Mutating a nanobody against a gamma-butyrobetaine hydroxylase-like domain

The target is a gamma-butyrobetaine hydroxylase-like N-terminal domain-containing protein from Bdellovibrionota.

Target sequence: MNVTPTQIGPYSSTEMLVSWNTGEKYAVPYIELRYYCPCASCVDEHTGERTIQRTSISPDIRPTDVQLVGRYAVQIYWSDQHSTGMYHYDRLHELCRKQGRALAQ

Starting nanobody, numbered sequentially: DVQLVESGGGLVHPGGSLRLSCAASGRTSSIKGMGWFRQAPGKDREFVAAIKMSSGLTYYADSVQGRFTISRDNDKNSVYLQMNSLKPEDTAVYYCAARTRPRFGLAEDDFDYWGRGTQVTVSS

Here is the predicted structure of the unmutated complex.
Amino acid sequence: MNVTPTQIGPYSSTEMLVSWNTGEKYAVPYIELRYYCPCASCVDEHTGERTIQRTSISPDIRPTDVQLVGRYAVQIYWSDQHSTGMYHYDRLHELCRKQGRALAQ
Amino acid sequence: DVQLVESGGGLVHPGGSLRLSCAASGRTSSIKGMGWFRQAPGKDREFVAAIKMSSGLTYYADSVQGRFTISRDNDKNSVYLQMNSLKPEDTAVYYCAARTRPRFGLAEDDFDYWGRGTQVTVSS
Repeated sequence: MNVTPTQIGPYSSTEMLVSWNTGEKYAVPYIELRYYCPCASCVDEHTGERTIQRTSISPDIRPTDVQLVGRYAVQIYWSDQHSTGMYHYDRLHELCRKQGRALAQ
Repeated sequence: DVQLVESGGGLVHPGGSLRLSCAASGRTSSIKGMGWFRQAPGKDREFVAAIKMSSGLTYYADSVQGRFTISRDNDKNSVYLQMNSLKPEDTAVYYCAARTRPRFGLAEDDFDYWGRGTQVTVSS
């Protein structure tokens, strides 16, 4: 079964709520989502190294919009006007597990 | 330049169901999202549910999750709120809201247009 998000929205002033078709729910810090943006401006595609520094991200970073792309990815538009990252569902789910916290049902 | 008209409110017993409708008119092609808020007597208006018009992605307040379902009909520029297993605490005026800019937030300030509301009363 492929994991797909069923709900995406604000959880707190600093966290995104992401619900999954598995029944899982997570609160994920905006700064972690922004830091782990998968686009070529944030990751060197040849080395796999992050080219963005955590300290360069505003502590007030927040999404300004979220769009589903096809049936496979989420595009997040950020308050620093960054919008080029495509978070494939499996990548977003891994970010939820590793960087977020599970919420009670 | 967007007008919203709610309908479907009424009086029901606890455990009953109601279906609210909201029809949008005017410059409806600019609508990016629609949702429902409610205001009980003496309380602040609170978020209930929202839907993105392009993708159908939904979001629900915790207090209604599993009982309420928001849906859309883009051809009619309408959204619906199916309310099941109604409780006395669901008693409120329900407002349809719309926004014409892409937004992530679900606060009142994230919505640009509002209907006048429809009363829902859940009472024995």

All structures and binding effects here are computed, and only experiments could confirm them.

1. The F104Y change is predicted to hurt binding. In the binder's CDR3, Phe104 packs against the target's Gly9, Pro10, Met16, Tyr30, Pro63, Thr64 and Val66, with a backbone-to-backbone hydrogen bond to Thr64. Tyrosine keeps all this and adds hydrogen bonds to Tyr30 and the Gly9 backbone. However, the binder's Lys52 loses its hydrogen bond to the Val66 backbone, Leu57 leaves Ile8, and Tyr59 leaves Gln7. Accommodating the hydroxyl may shift the nanobody at CDR2's expense.

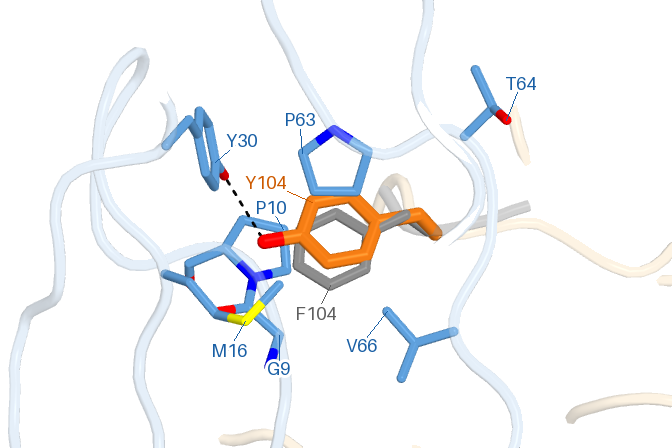
F104Y beside target Gly9, Pro10, Met16, Tyr30, Pro63, Thr64 and Val66, with the old side chain gray, the new one orange and target residues blue. Throughout, dashed lines are the polar contacts of just the one model drawn; the text counts only contacts that most of the models share.

2. Think of L57R, Y59W and F104L together as a large downgrade to predicted binding. In the incumbent's CDR2, Leu57 rests on the target's Ile8, while Tyr59 covers Gln7 through Pro10 and Leu17 and hydrogen-bonds to the Pro10 backbone. The candidate puts charge on a hydrophobic contact, removes a hydroxyl and replaces the Phe104 ring. It cannot be placed reliably on the target, and the blame cannot be divided.

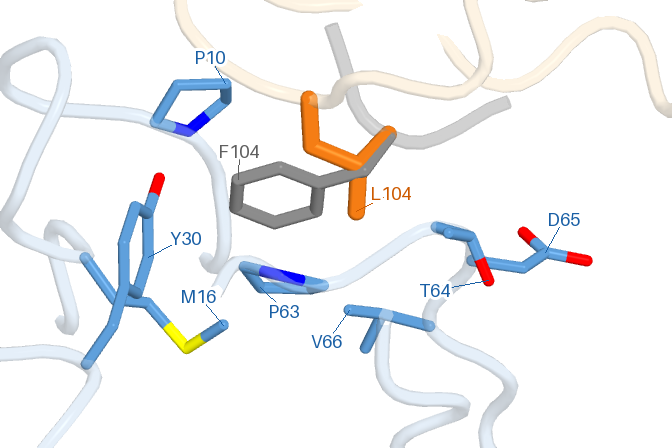
F104L with target Pro10, Met16, Tyr30 and Pro63 through Val66.

3. With S55L, T58L and P102R, predicted affinity decreases. Binder position 55 still meets the target's Leu68, and position 58 still only grazes the strand around Thr6. Arg102 lies against the target's Asp65, as proline did, without forming the salt bridge its charge might suggest. Leu57 even gains a contact with Thr6. These contacts do not explain the loss, though removing proline could loosen CDR3.

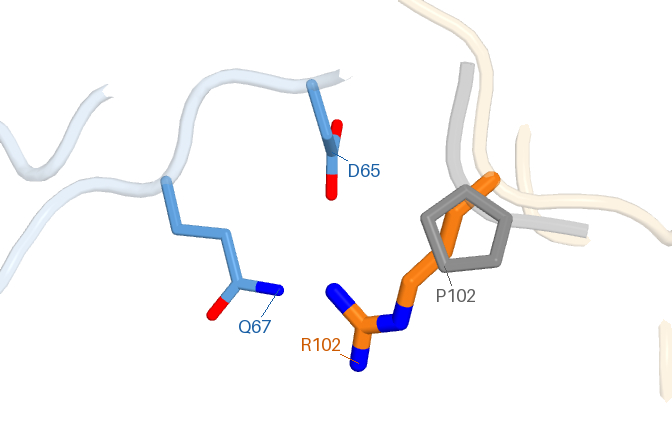
P102R with target Asp65 and Gln67.

4. If K52I, R103N and F104L are engineered into this binder, the target is expected to find it a far looser partner. The incumbent's Lys52 forms a salt bridge with the target's Asp65, which isoleucine cannot do, whereas Arg103 only brushes Thr64 and Asp65. No dependable complex emerges. Losing the charge pair and losing the Phe104 ring are both plausible causes.

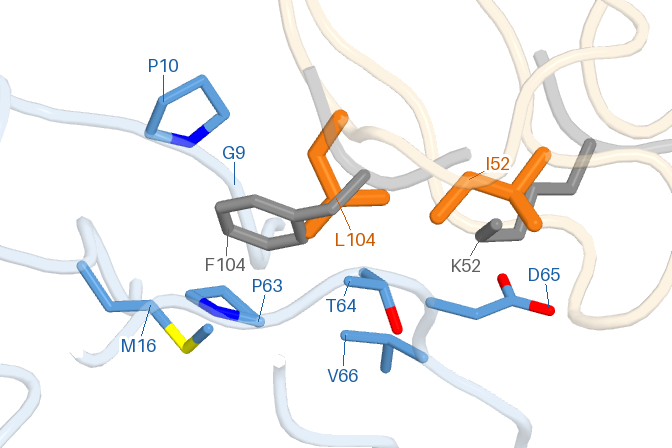
F104L and K52I with target Gly9, Pro10, Met16 and Pro63 through Val66.

5. For the F104W candidate, the computed result is a large loss relative to the incumbent. Tryptophan remains aromatic, yet the model finds no convincing way to dock it. Its fused rings are probably too bulky for the space that phenylalanine fills between the target's Pro10, Met16, Tyr30 and Val66.

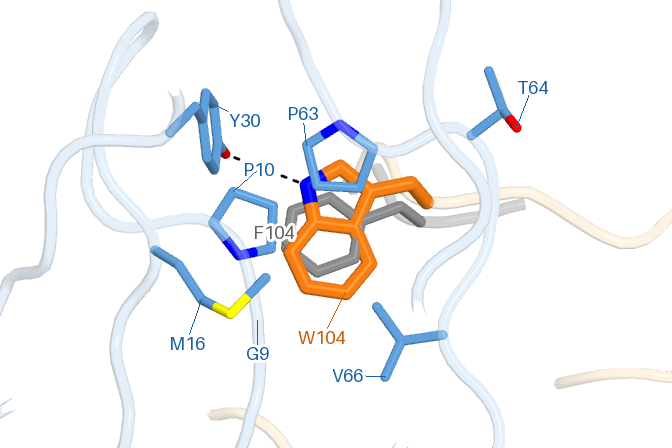
F104W with target Gly9, Pro10, Met16, Tyr30, Pro63, Thr64 and Val66.

6. F104I seems to diminish predicted affinity sharply, leaving the binding geometry uncertain. Isoleucine is hydrophobic, but it is shorter than phenylalanine and branches next to the backbone. It probably cannot span the same pocket, which suggests that shape matters here as well as hydrophobicity.

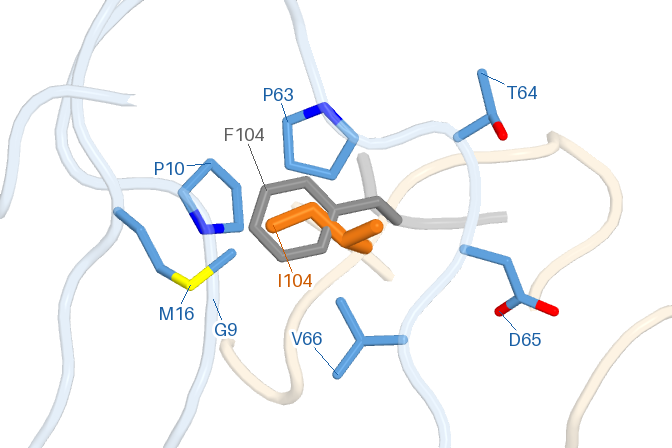
F104I with target Gly9, Pro10, Met16 and Pro63 through Val66.

7. The F104Q change is predicted to hurt badly. Glutamine offers a flexible, polar amide where the incumbent presents a flat, nonpolar ring to the target's Met16, Pro63 and Val66. No trustworthy arrangement results, perhaps because burying an amide costs hydration and returns little packing.

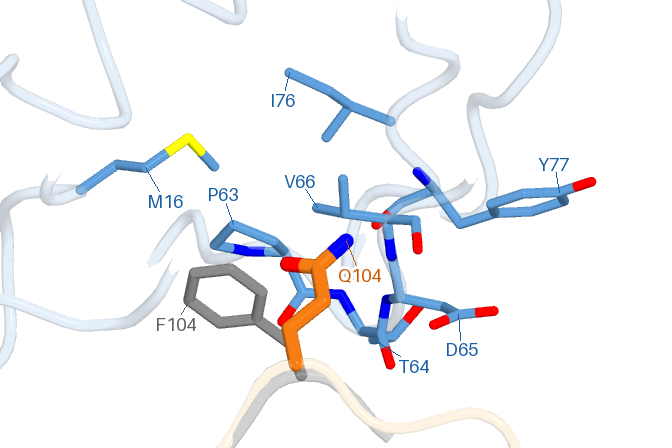
F104Q, overlaid on the incumbent's pose, with target Met16, Pro63 through Val66, Ile76 and Tyr77.

8. Think of L106M as an upgrade to predicted binding. This CDR3 residue packs against the target's Pro10 both before and after the mutation, so no new partner accounts for the gain. Methionine's longer, unbranched side chain may settle more comfortably on the proline ring. The candidate becomes the incumbent, and Met106 is carried forward.

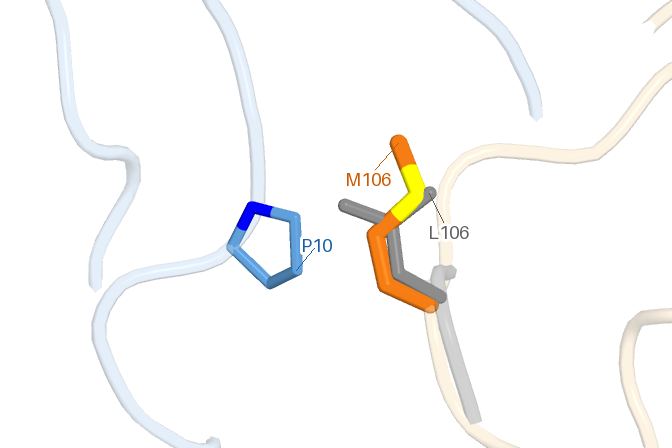
L106M with target Pro10.

9. With L57A, affinity is expected to fall steeply. In the current incumbent, Leu57 reaches both Ile8 and Leu68 of the target, joining two hydrophobic strand residues. Alanine's methyl group is probably too short to do so, and the candidate has no well-defined position on the target. Since the mutation comes alone, it points to Leu57 as an important anchor.

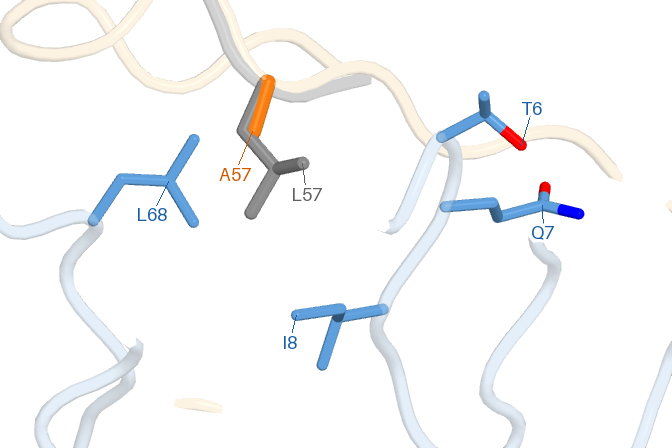
L57A, overlaid on the incumbent's pose, with target Thr6, Gln7, Ile8 and Leu68.

10. If F104L alone is engineered into the incumbent, the target is predicted to find it a much looser partner. Leucine keeps the nonpolar character but lacks the broad ring that reaches from the target's Gly9 and Pro10 across to Pro63 and Val66. No reliable complex is obtained. This mutation could therefore account for the losses of candidates 2 and 4, though their other mutations are not thereby shown to be harmless.

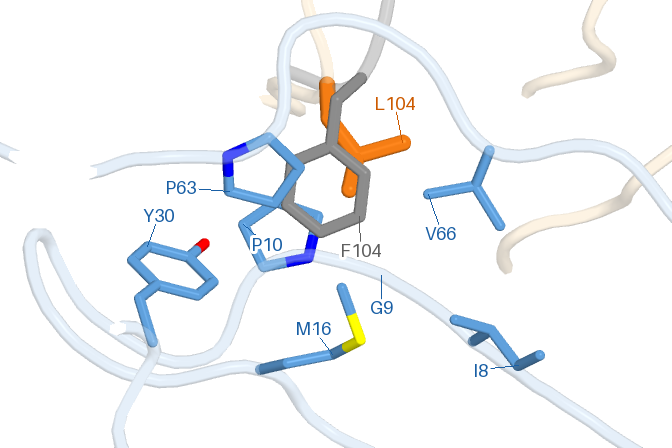
F104L with target Ile8, Gly9, Pro10, Met16, Tyr30, Pro63 and Val66.

11. For S54Y, Y59T and F104H together, computed binding falls far below the incumbent's. The binder's Ser54 has only a glancing contact with the target's Gln67, but Tyr59 and Phe104 both press against Gly9 and Pro10. Threonine is much shorter than tyrosine, and histidine is smaller and more polar than phenylalanine. Either substitution could explain why docking is inconclusive, and the added bulk at 54 cannot be judged separately.

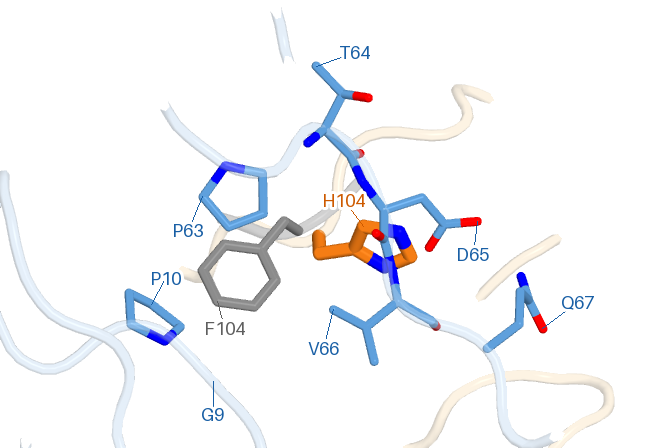
F104H, overlaid on the incumbent's pose, with target Gly9, Pro10 and Pro63 through Gln67.

12. K32Y, G33D and D110E together seem to enhance predicted affinity. None of the original residues, at 32 and 33 in CDR1 and 110 in CDR3, touches the target steadily. Afterwards Tyr32 just reaches the target's Gln67, while Asp33 and Glu110 have no lasting contact. So little direct interaction hardly explains the gain, which might instead come from altered loop shape or overall charge. No single mutation can be credited, and all three join Met106 in the new incumbent.

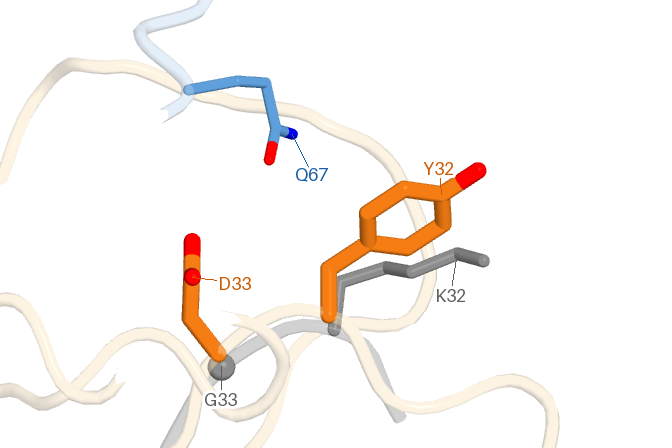
K32Y and G33D with target Gln67.

13. The combined T58N, Y59F and F104L change is predicted to hurt severely. The incumbent's Thr58 now hydrogen-bonds to the backbone of the target's Thr6, and Tyr59 retains its bond to the Pro10 backbone. Phenylalanine at 59 keeps the ring but drops the hydroxyl. The complex cannot be modelled with confidence, but F104L does that unaided, so the value of these hydrogen bonds remains open.

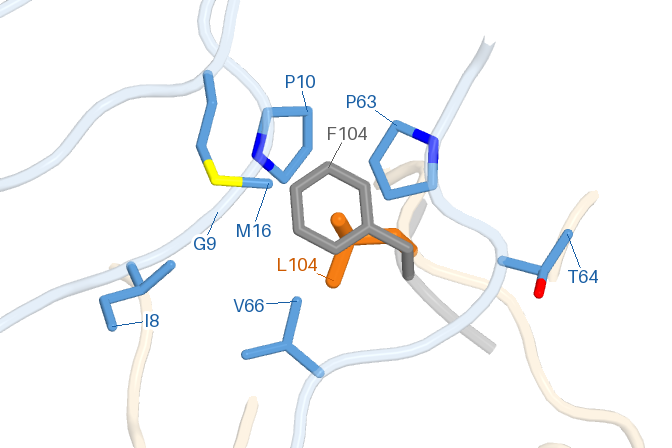
F104L with target Ile8, Gly9, Pro10, Met16, Pro63, Thr64 and Val66.

14. Think of L57K, T58S and F104V as a major downgrade to modelled binding. Serine preserves the hydroxyl at 58, but lysine brings charge to where Leu57 now lies against the target's Gln7, Ile8 and Leu68. Valine is smaller still than isoleucine at 104. Disturbing both hydrophobic anchors probably explains why no credible binding mode is found.

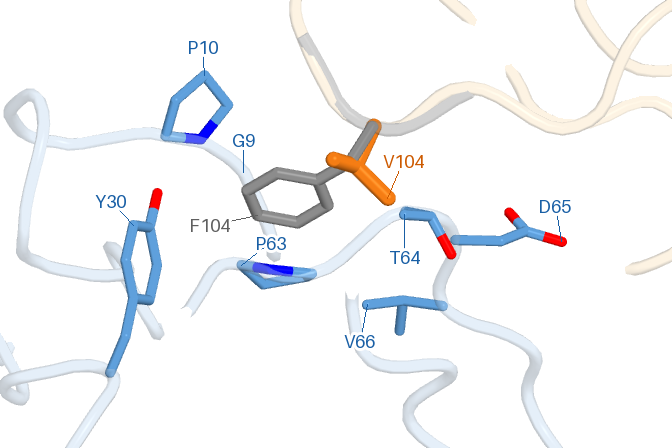
F104V, overlaid on the incumbent's pose, with target Gly9, Pro10, Tyr30 and Pro63 through Val66.

15. With S55G, L57N and F104L, predicted affinity drops a long way. The binder's Ser55 and Leu57 both touch the target's Leu68. Glycine removes one side chain, and asparagine makes the other polar at a similar size. The candidate's placement is unresolved, although the presence of F104L prevents any separate verdict on these CDR2 mutations.

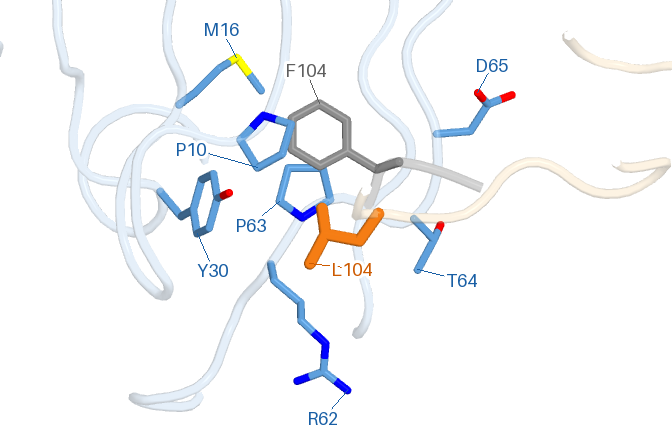
F104L, overlaid on the incumbent's pose, with target Pro10, Met16, Tyr30 and Arg62 through Asp65.

16. If L57T is engineered into the incumbent, the target is expected to find it a far looser partner. Even with Phe104 intact, the model cannot settle on a complex. Threonine is shorter and more polar than leucine. Together with the alanine result, this suggests that position 57 needs enough nonpolar reach to meet the target's Ile8 and Leu68.

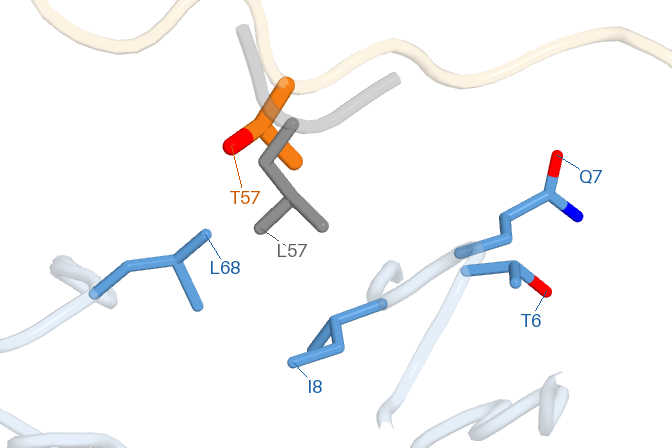
L57T with target Thr6, Gln7, Ile8 and Leu68.

17. For the T100G candidate, the computed result is approximate parity with the incumbent. Neither threonine nor glycine at this CDR3 position makes sustained contact with the target, so removing the side chain apparently costs little. The incumbent stays, keeping Thr100.

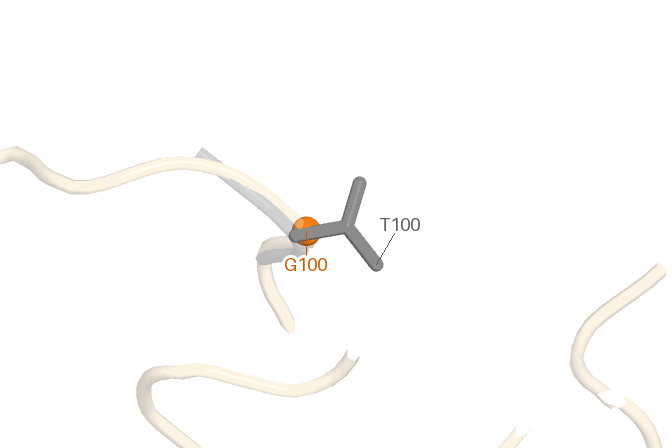
T100G, with no target residue near enough to draw.

The best design overall is candidate 12, carrying K32Y, G33D, L106M and D110E. It is predicted to bind far better than the starting nanobody, although its modelled interface is only moderately certain.

Final sequence: DVQLVESGGGLVHPGGSLRLSCAASGRTSSIYDMGWFRQAPGKDREFVAAIKMSSGLTYYADSVQGRFTISRDNDKNSVYLQMNSLKPEDTAVYYCAARTRPRFGMAEDEFDYWGRGTQVTVSS

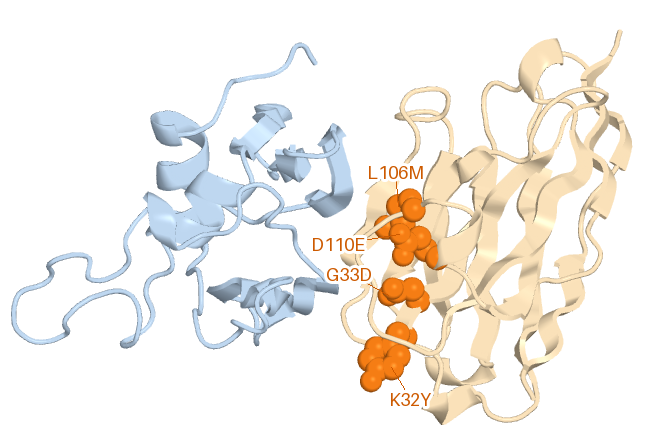
The final complex, with the target pale blue, the binder pale orange and side chains that differ from the start as orange spheres.

Against this target, the predictions favor two hydrophobic anchors on the binder. One is phenylalanine at 104, in the pocket lined by the target's Gly9, Pro10, Met16, Tyr30, Pro63, Thr64 and Val66. The other is leucine at 57, against Ile8 and Leu68. Beside the target's Pro10, they prefer methionine to leucine at 106.

Around these anchors, the favored binder keeps Tyr59 on the target's Gly9, Pro10 and Leu17, Ser55 on Leu68, and both Pro102 and a positively charged Lys52 at Asp65. Hydrogen bonds run from the binder's Ser54 to Gln67, from Thr58 and Tyr59 to the Thr6 and Pro10 backbones, and from the framework's Gln65 and Tyr60 backbone to Gln7. None of these supporting residues is tested alone, and Tyr32, Asp33 and Glu110 are favored only as a group.

The predictions argue against shortening Leu57 and against making position 104 larger, aliphatic or polar, even when a polar group gains hydrogen bonds of its own.